The target is a bacterial response regulator receiver protein.

Target sequence: MFKITSIIIAEDDADDRLLIEDALNENSIASSNLIFVRDGEELLQILQDNPQNPSIVILDLNMPKKDGRQALKEIKQNNDLKHIPVIVFSTSSSADDIRSSYKNGVNTYFTKPSKYTELVAIIATVKDYWWDKAALV

Starting minibinder sequence: HSLTPEEQAAYERAEDLVIDGLILLNEAQQRNELTEADYDQIMSLKSQGRALVDGFGIYERFEELYNQLMAFTEDIRSR

In silico complex, binder last:
Amino acid sequence: MFKITSIIIAEDDADDRLLIEDALNENSIASSNLIFVRDGEELLQILQDNPQNPSIVILDLNMPKKDGRQALKEIKQNNDLKHIPVIVFSTSSSADDIRSSYKNGVNTYFTKPSKYTELVAIIATVKDYWWDKAALV
Amino acid sequence: HSLTPEEQAAYERAEDLVIDGLILLNEAQQRNELTEADYDQIMSLKSQGRALVDGFGIYERFEELYNQLMAFTEDIRSR
């Protein structure tokens, strides 16, 4: 029996949310499988309410209130949540952000691309690796 | 079987080496135009890196992965 997997997207920029949704839809992931949150506080609330729901997180580091760096730490320090795959998707390409993310347990780090076609390609690889493999359990 | 202090230090250095390779791959990815097949390879390498960093890899596999990361990074840069 395949489980339906939710993708939780933590992104505060409205234009980026639309582009990410469009790229996911182009990869045949329906909007009904997507949950958008605008900050780390909303992200943690959603995850804590449903810790057993099979989900993956696409996380922007630069968000208001509780930024993505703090949210990543809290997810990976929480024994109930640390199993959830987190993919960082951020405008930052700094070595410090990448190293700290991997040290904190991020599953993959991508710097946001400048071209939409590259965004679609990145989303395709995320889907093939985590979404499709989770569905084959 | 627990690691000695020396084994633990070697493991931590190998972990840092793989993360260094992932940083370099990310930089090369950002500076170059890539095909869909290139993105598939990037994801495969990043996923292997995560598995080894989670502490289940043996030392030789860290070096092998680092070499693959560097070879692919140089391939991308040379285009």

All structures and effects described here were computed, and none has been confirmed by experiment.

The first mutant carried Ile19Lys, in the binder's first helix, where isoleucine lay against target Arg99, Tyr102 and Lys103. The substitution was predicted to destabilize the complex severely. No reliable binding arrangement emerged, probably because lysine replaced a hydrophobic contact with a positive charge beside two basic target residues.

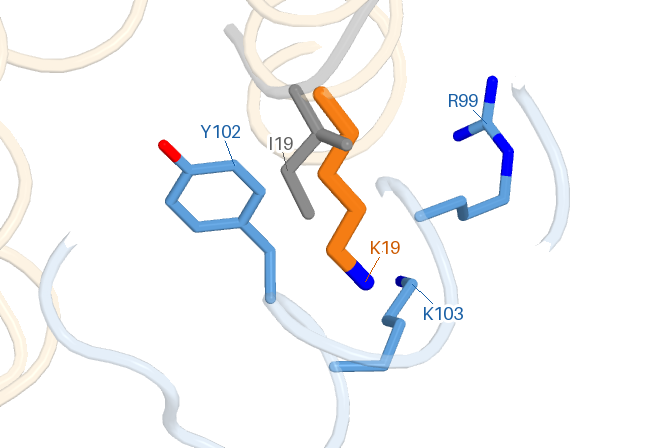
Ile19Lys laid onto the earlier design's pose near target Arg99, Tyr102 and Lys103, with the old side chain gray, the new one orange and target residues blue. Dashes in these pictures mark polar contacts in a single prediction; only those that persist from model to model count as bonds in the text.

Ile23Thr, one helical turn along, replaced a side chain that touched target Ala95, Ile98 and Arg99. Predicted binding was weaker than for the starting design, which remained the running best. Threonine still reached Ala95 and Ile98 but not Arg99. Binder Lys46 gained a hydrogen bond to target Thr108, while binder Glu15 and Asn26 lost their bonds to target Lys103 and Thr111. The smaller, more polar residue likely covered this nonpolar patch less well.

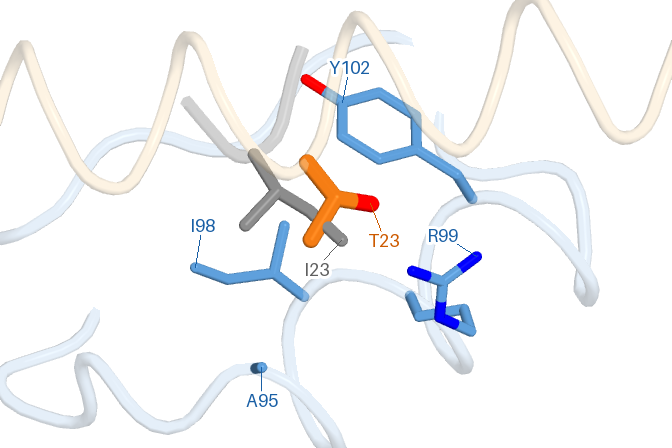
Ile23Thr with target Ala95, Ile98, Arg99 and Tyr102.

Glu15Ile + Ile19Asp changed both a glutamate that formed a salt bridge with target Lys103 and the isoleucine resting on target Arg99, Tyr102 and Lys103. The pair was predicted to be highly damaging. The mutant could not be placed on the target with confidence. Losing an ion pair and a hydrophobic contact together may explain this, although the two effects could not be separated.

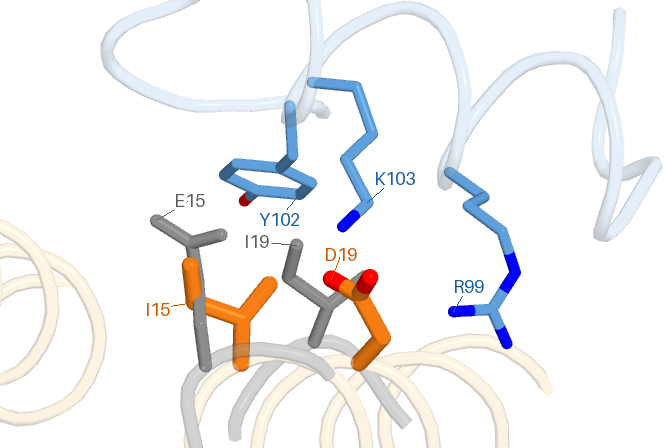
Glu15Ile + Ile19Asp laid onto the earlier design's pose, with target Arg99, Tyr102 and Lys103.

In the binder's second helix, Met43Ile altered a residue nestled among target Thr108, Phe110, Thr125, Val126, Tyr129 and Trp130. It was predicted to diminish binding. Isoleucine kept these contacts except Thr108, and binder Tyr39 picked up target Thr125. A long, flexible methionine probably fitted this largely hydrophobic pocket better than a shorter, branched side chain.

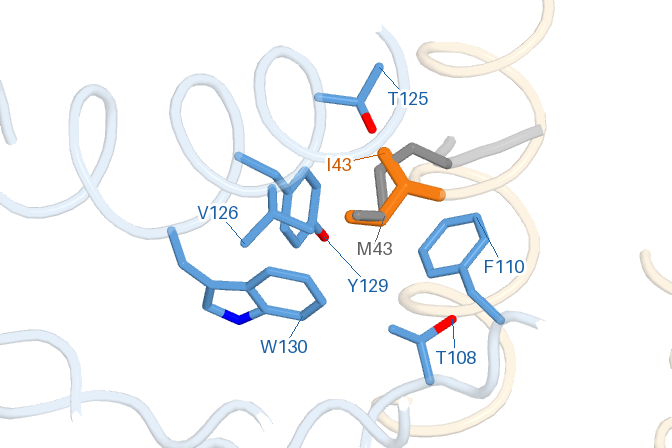
Met43Ile with target Thr108, Phe110, Thr125, Val126, Tyr129 and Trp130.

Tyr39His, in the same helix, exchanged a ring that leaned on target Ala121 and Ile122. The substitution was predicted to be tolerated, with essentially no change, and the running best kept its tyrosine. Histidine retained Ala121, gave up Ile122 and formed a hydrogen bond with target Glu118, so a polar gain may have offset a nonpolar loss.

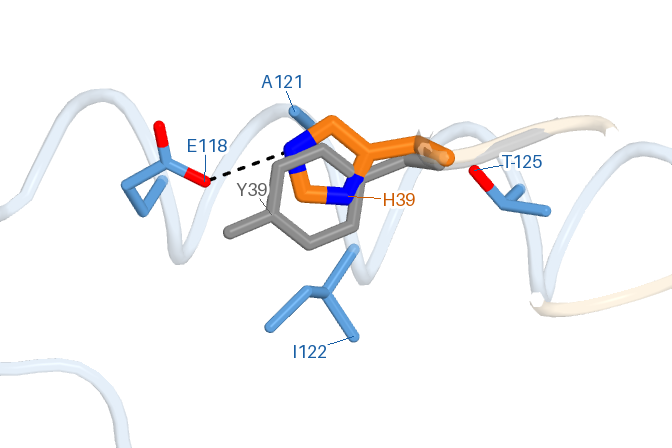
Tyr39His with target Glu118, Ala121, Ile122 and Thr125.

Asn32Gln + Glu33Leu fell in the loop between the first two binder helices, where asparagine grazed target Glu118 and glutamate formed a salt bridge with target Lys115. Predicted binding was weaker. Neither new residue held a lasting contact with the target. The missing salt bridge was a plausible cause, but neither substitution was tested alone.

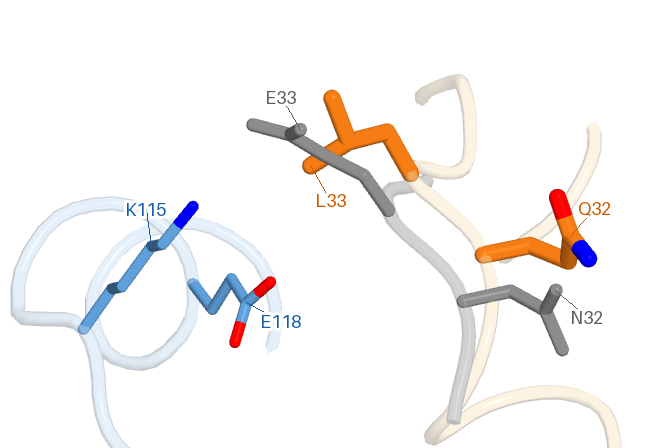
Asn32Gln + Glu33Leu with target Lys115 and Glu118.

Arg50Gly removed a second-helix side chain that hydrogen bonded to the backbone of target Tyr102 and Val106 and lay along target Gly105 and Asn107. This was predicted to stabilize the complex, and the mutant became the running best. Glycine only brushed Tyr102, Val106 and Asn107, and the salt bridge from binder Glu33 to target Lys115 disappeared. The contacts did not explain the gain, though a bulky, charged residue may have been costly to accommodate there.

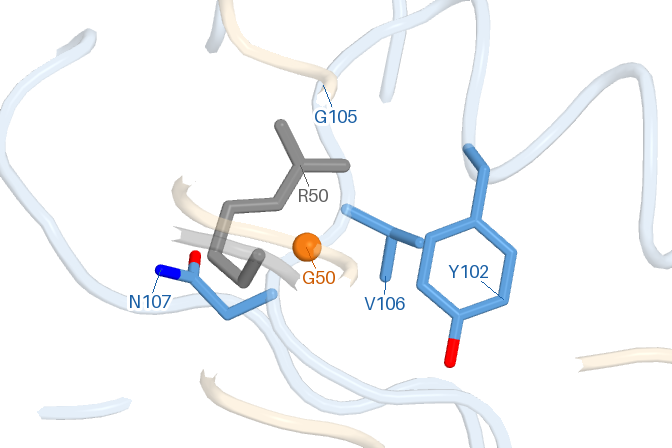
Arg50Gly with target Tyr102, Gly105, Val106 and Asn107.

Asn26His + Gly50Tyr placed a ring at that new glycine, which scarcely met the target, and another in the first helix, where asparagine touched target Ile98 and hydrogen bonded to target Thr111. Predicted binding was much weaker than for the running best. No dependable pose was found. Either ring might have crowded the interface, and histidine might have broken the bond to Thr111, but their roles were not isolated.

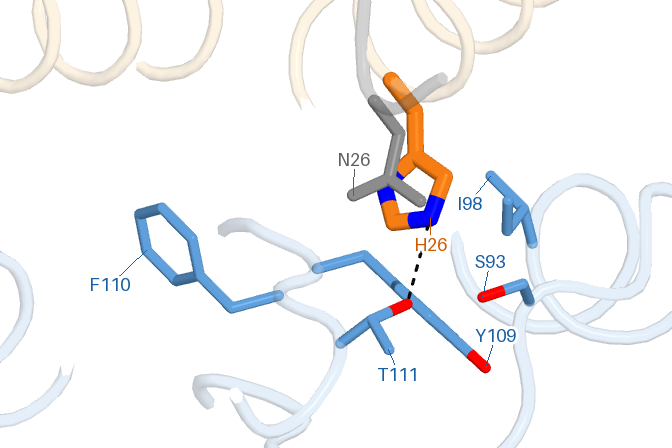
Asn26His with target Ser93, Ile98, Tyr109, Phe110 and Thr111.

Asp40Arg reversed the charge of a second-helix residue that sat close to target Asp128. The substitution was predicted to boost binding and joined Arg50Gly in the running best. Arginine made only glancing contact with target Thr125 and Asp128, so the benefit probably came from relieving repulsion between the aspartates, as no salt bridge appeared.

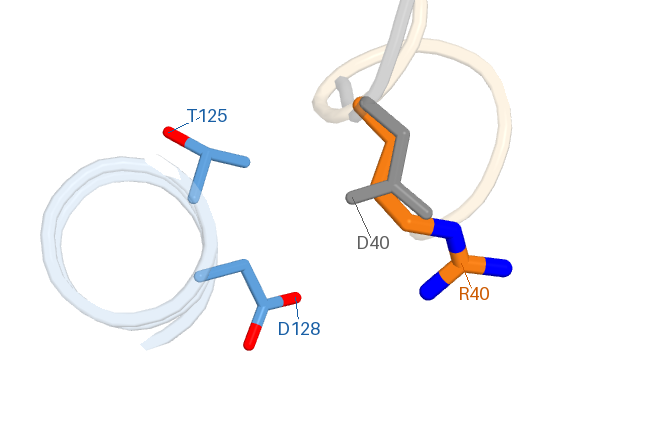
Asp40Arg with target Thr125 and Asp128.

Ser47Val enlarged a small polar residue of the second helix that rested on target Tyr129. It was predicted to destabilize the complex relative to the running best. Valine touched target Trp130 as well as Tyr129, so the contacts alone did not account for the loss. Its branched side chain may have been awkward in a spot that suited serine.

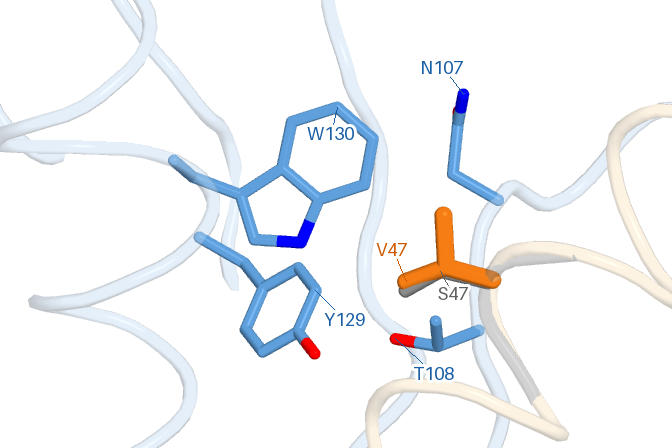
Ser47Val with target Asn107, Thr108, Tyr129 and Trp130.

Arg40Lys revisited the arginine that skimmed target Thr125 and Asp128. Predicted binding was about the same, and arginine stayed in the running best. Lysine made the same faint contacts, consistent with charge mattering more here than the exact shape of the side chain.

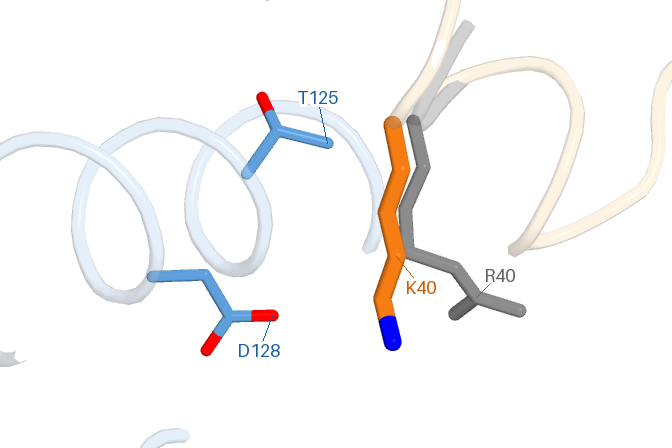
Arg40Lys with target Thr125 and Asp128.

Met43Tyr put an aromatic residue where methionine packed among target Thr108, Phe110, Thr125, Val126, Tyr129 and Trp130. The substitution was predicted to be damaging. Tyrosine kept most of the packing and hydrogen bonded to target Asn107 and Trp130, while binder Ser47 gained a hydrogen bond to target Tyr129. These additions evidently did not compensate. As with isoleucine, a stiffer side chain may have conformed to the pocket less well than methionine.

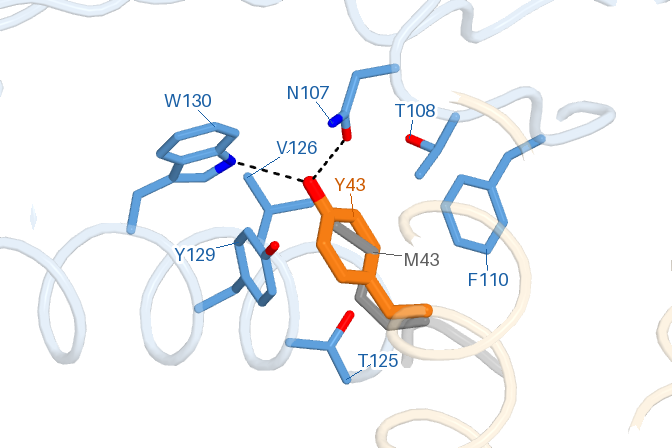
Met43Tyr with target Asn107, Thr108, Phe110, Thr125, Val126, Tyr129 and Trp130.

Leu22Gly took away a first-helix side chain that lay against target Tyr102. It was predicted to diminish binding sharply. The mutant had no trustworthy placement on the target. Glycine probably left the tyrosine ring uncovered and may also have loosened the binder's helix.

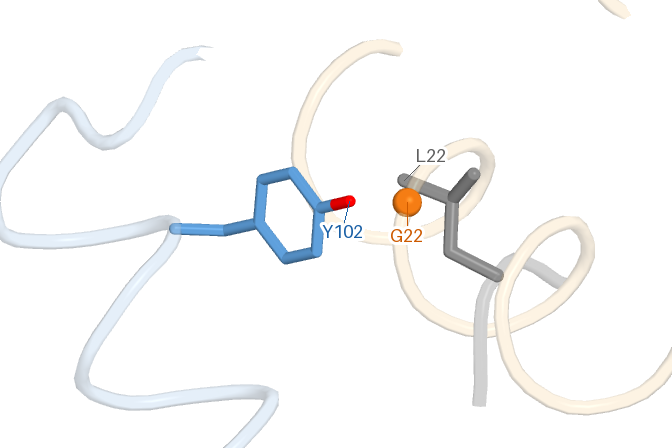
Leu22Gly with target Tyr102.

Asn26Lys changed only the asparagine that touched target Ile98 and hydrogen bonded to target Thr111. The complex was predicted to be greatly destabilized. Its geometry became uncertain, as it had in the mutant containing His26. Both results suggested that this site favored a compact hydrogen-bonding amide and had little room for larger residues.

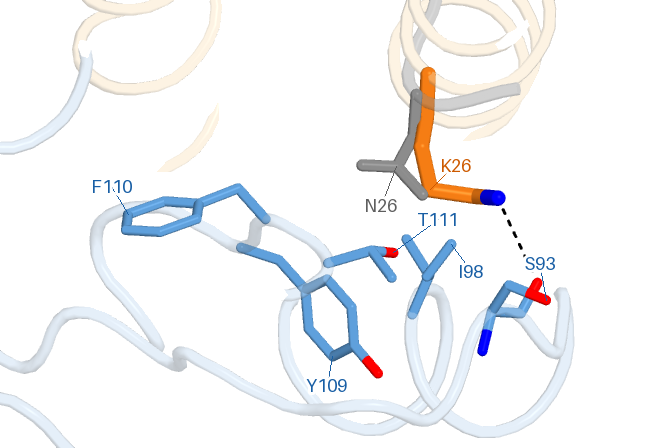
Asn26Lys with target Ser93, Ile98, Tyr109, Phe110 and Thr111.

Ile19Ala shortened the side chain that spanned target Arg99, Tyr102 and Lys103. Predicted binding was weaker, though the drop was smaller than with lysine. Alanine reached only Arg99, and new packing of binder Gln29 and Ile42 on target Phe110 did not make up the difference. Taken together, the variants at position 19 suggested a need for both nonpolar character and enough size to reach Tyr102.

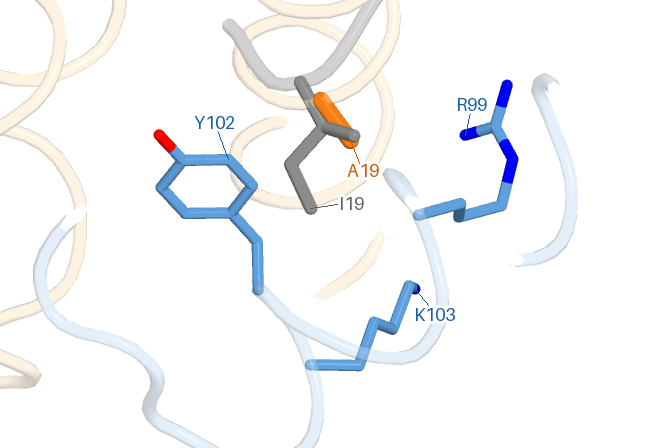
Ile19Ala with target Arg99, Tyr102 and Lys103.

Ile23Glu + Glu33Gln replaced the isoleucine on target Ala95, Ile98 and Arg99 and neutralized the loop glutamate, which in the running best was again paired with target Lys115. The combination was predicted to diminish binding. Glu23 still touched Ala95 and Ile98 and formed a salt bridge with Arg99, while Gln33 had no persistent contact. A charge on the nonpolar patch may have been costly, in line with the threonine result, but the lost loop interaction could also have contributed.

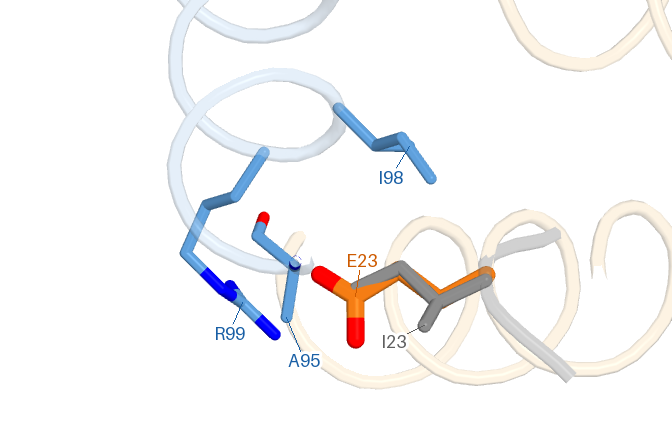
Ile23Glu with target Ala95, Ile98 and Arg99.

Ala14Gly + Lys46Gln combined a first-helix position that made no regular target contact with a second-helix lysine that packed on target Thr108 and Phe110 and hydrogen bonded to the backbone of target Tyr109. The pair was predicted to be advantageous, and both substitutions entered the running best. Neither new residue made steady contact with the target, but the binder shifted. Binder Tyr39 left target Ala121 and Ile122, and binder Met43 came away from its pocket, while the third helix now lay on that surface. Binder Asn26 gained a hydrogen bond to the backbone of target Thr111, and binder Gln29 packed on target Phe110 and Ile122. The gain probably came from this new arrangement, and it could not be assigned to either substitution alone.

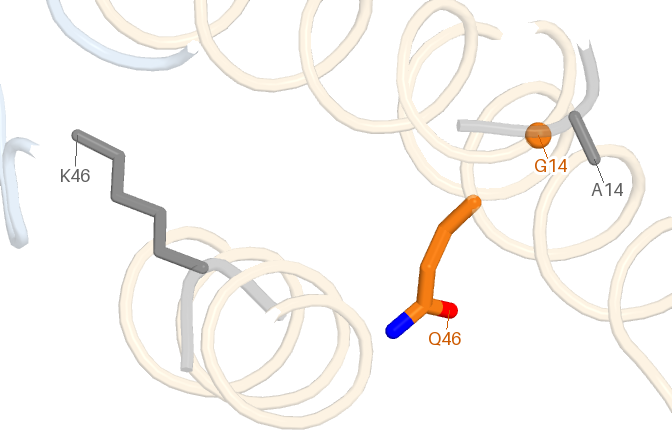
Ala14Gly + Lys46Gln with the old binder laid onto the new pose, and no target residue close enough to be drawn.

Gln30Tyr + Met43Ile changed a first-helix glutamine that touched target Thr111 and the methionine that now had no stable target contact. Predicted binding was weaker than for the running best. Tyrosine still met Thr111 and isoleucine stayed clear of the target, but packing was lost between binder Gln29 and target Ile122, binder Asp75 and target Thr125, and binder Ile76 and target Phe110. Either substitution may have nudged the helices out of their closest fit.

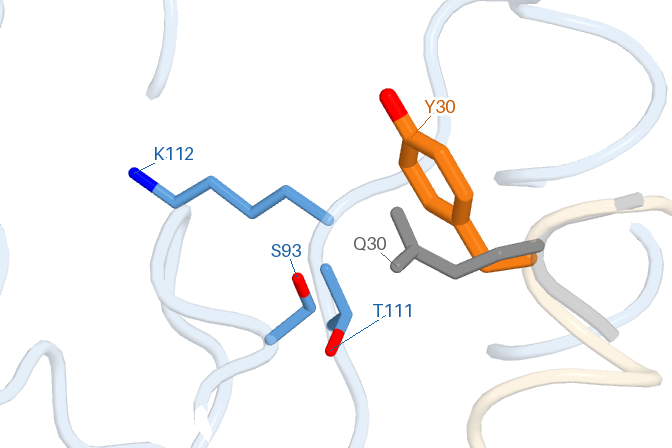
Gln30Tyr with target Ser93, Thr111 and Lys112.

The best design overall carried Ala14Gly + Asp40Arg + Lys46Gln + Arg50Gly. Its predicted binding was much stronger than that of the starting design, and its interface was modelled with confidence.

Final sequence: HSLTPEEQAAYERGEDLVIDGLILLNEAQQRNELTEADYRQIMSLQSQGGALVDGFGIYERFEELYNQLMAFTEDIRSR

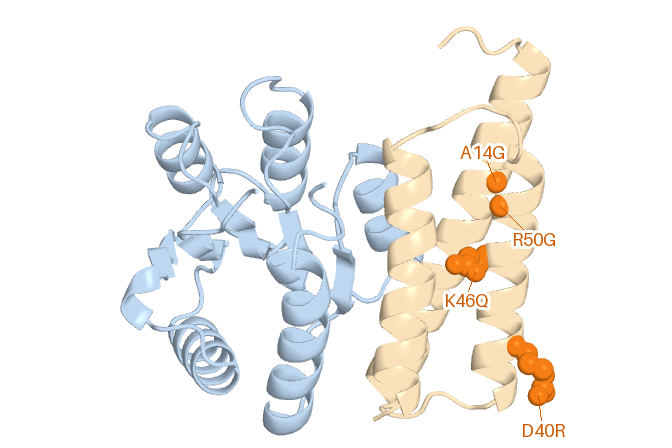
The whole final complex, with the target pale blue, the binder pale orange and side chains that differ from the start shown as orange spheres.

Against this target, the predictions favored a first helix with sizeable hydrophobic residues at binder positions 19, 22 and 23, covering target Ala95, Ile98, Tyr102 and the nonpolar stretches of Arg99 and Lys103. Beside them, binder Glu15, Asp16 and Asp20 supplied acidic partners for target Arg99 and Lys103, and a compact asparagine at position 26 hydrogen bonded to target Thr111. Smaller or charged residues at the hydrophobic positions, and larger ones at 26, were disfavored.

The predictions also favored nonpolar packing on the target surface around Thr108, Phe110, Thr125 and Tyr129. Binder Met43 provided it in the original pose, where neither isoleucine nor tyrosine matched it. In the final pose, binder Phe72 took over, flanked by Ala71 and Ile76. Binder Gln68 hydrogen bonded to target Asn107, Thr108 and Tyr129, and binder Arg61 bonded to the backbone of target Tyr102 and Val106, much as Arg50 once had. These third-helix positions were never varied, so their preferences rested on modelled contacts alone.

In the original pose, a basic residue near target Asp128 was favored over an acidic one, which suggested avoiding negative charge there, although binder Asp75 remained close to Asp128 in the final design. Extra hydrogen bonds or salt bridges did not by themselves improve predicted binding, and the favored designs all preserved the first helix's hydrophobic patch and Asn26.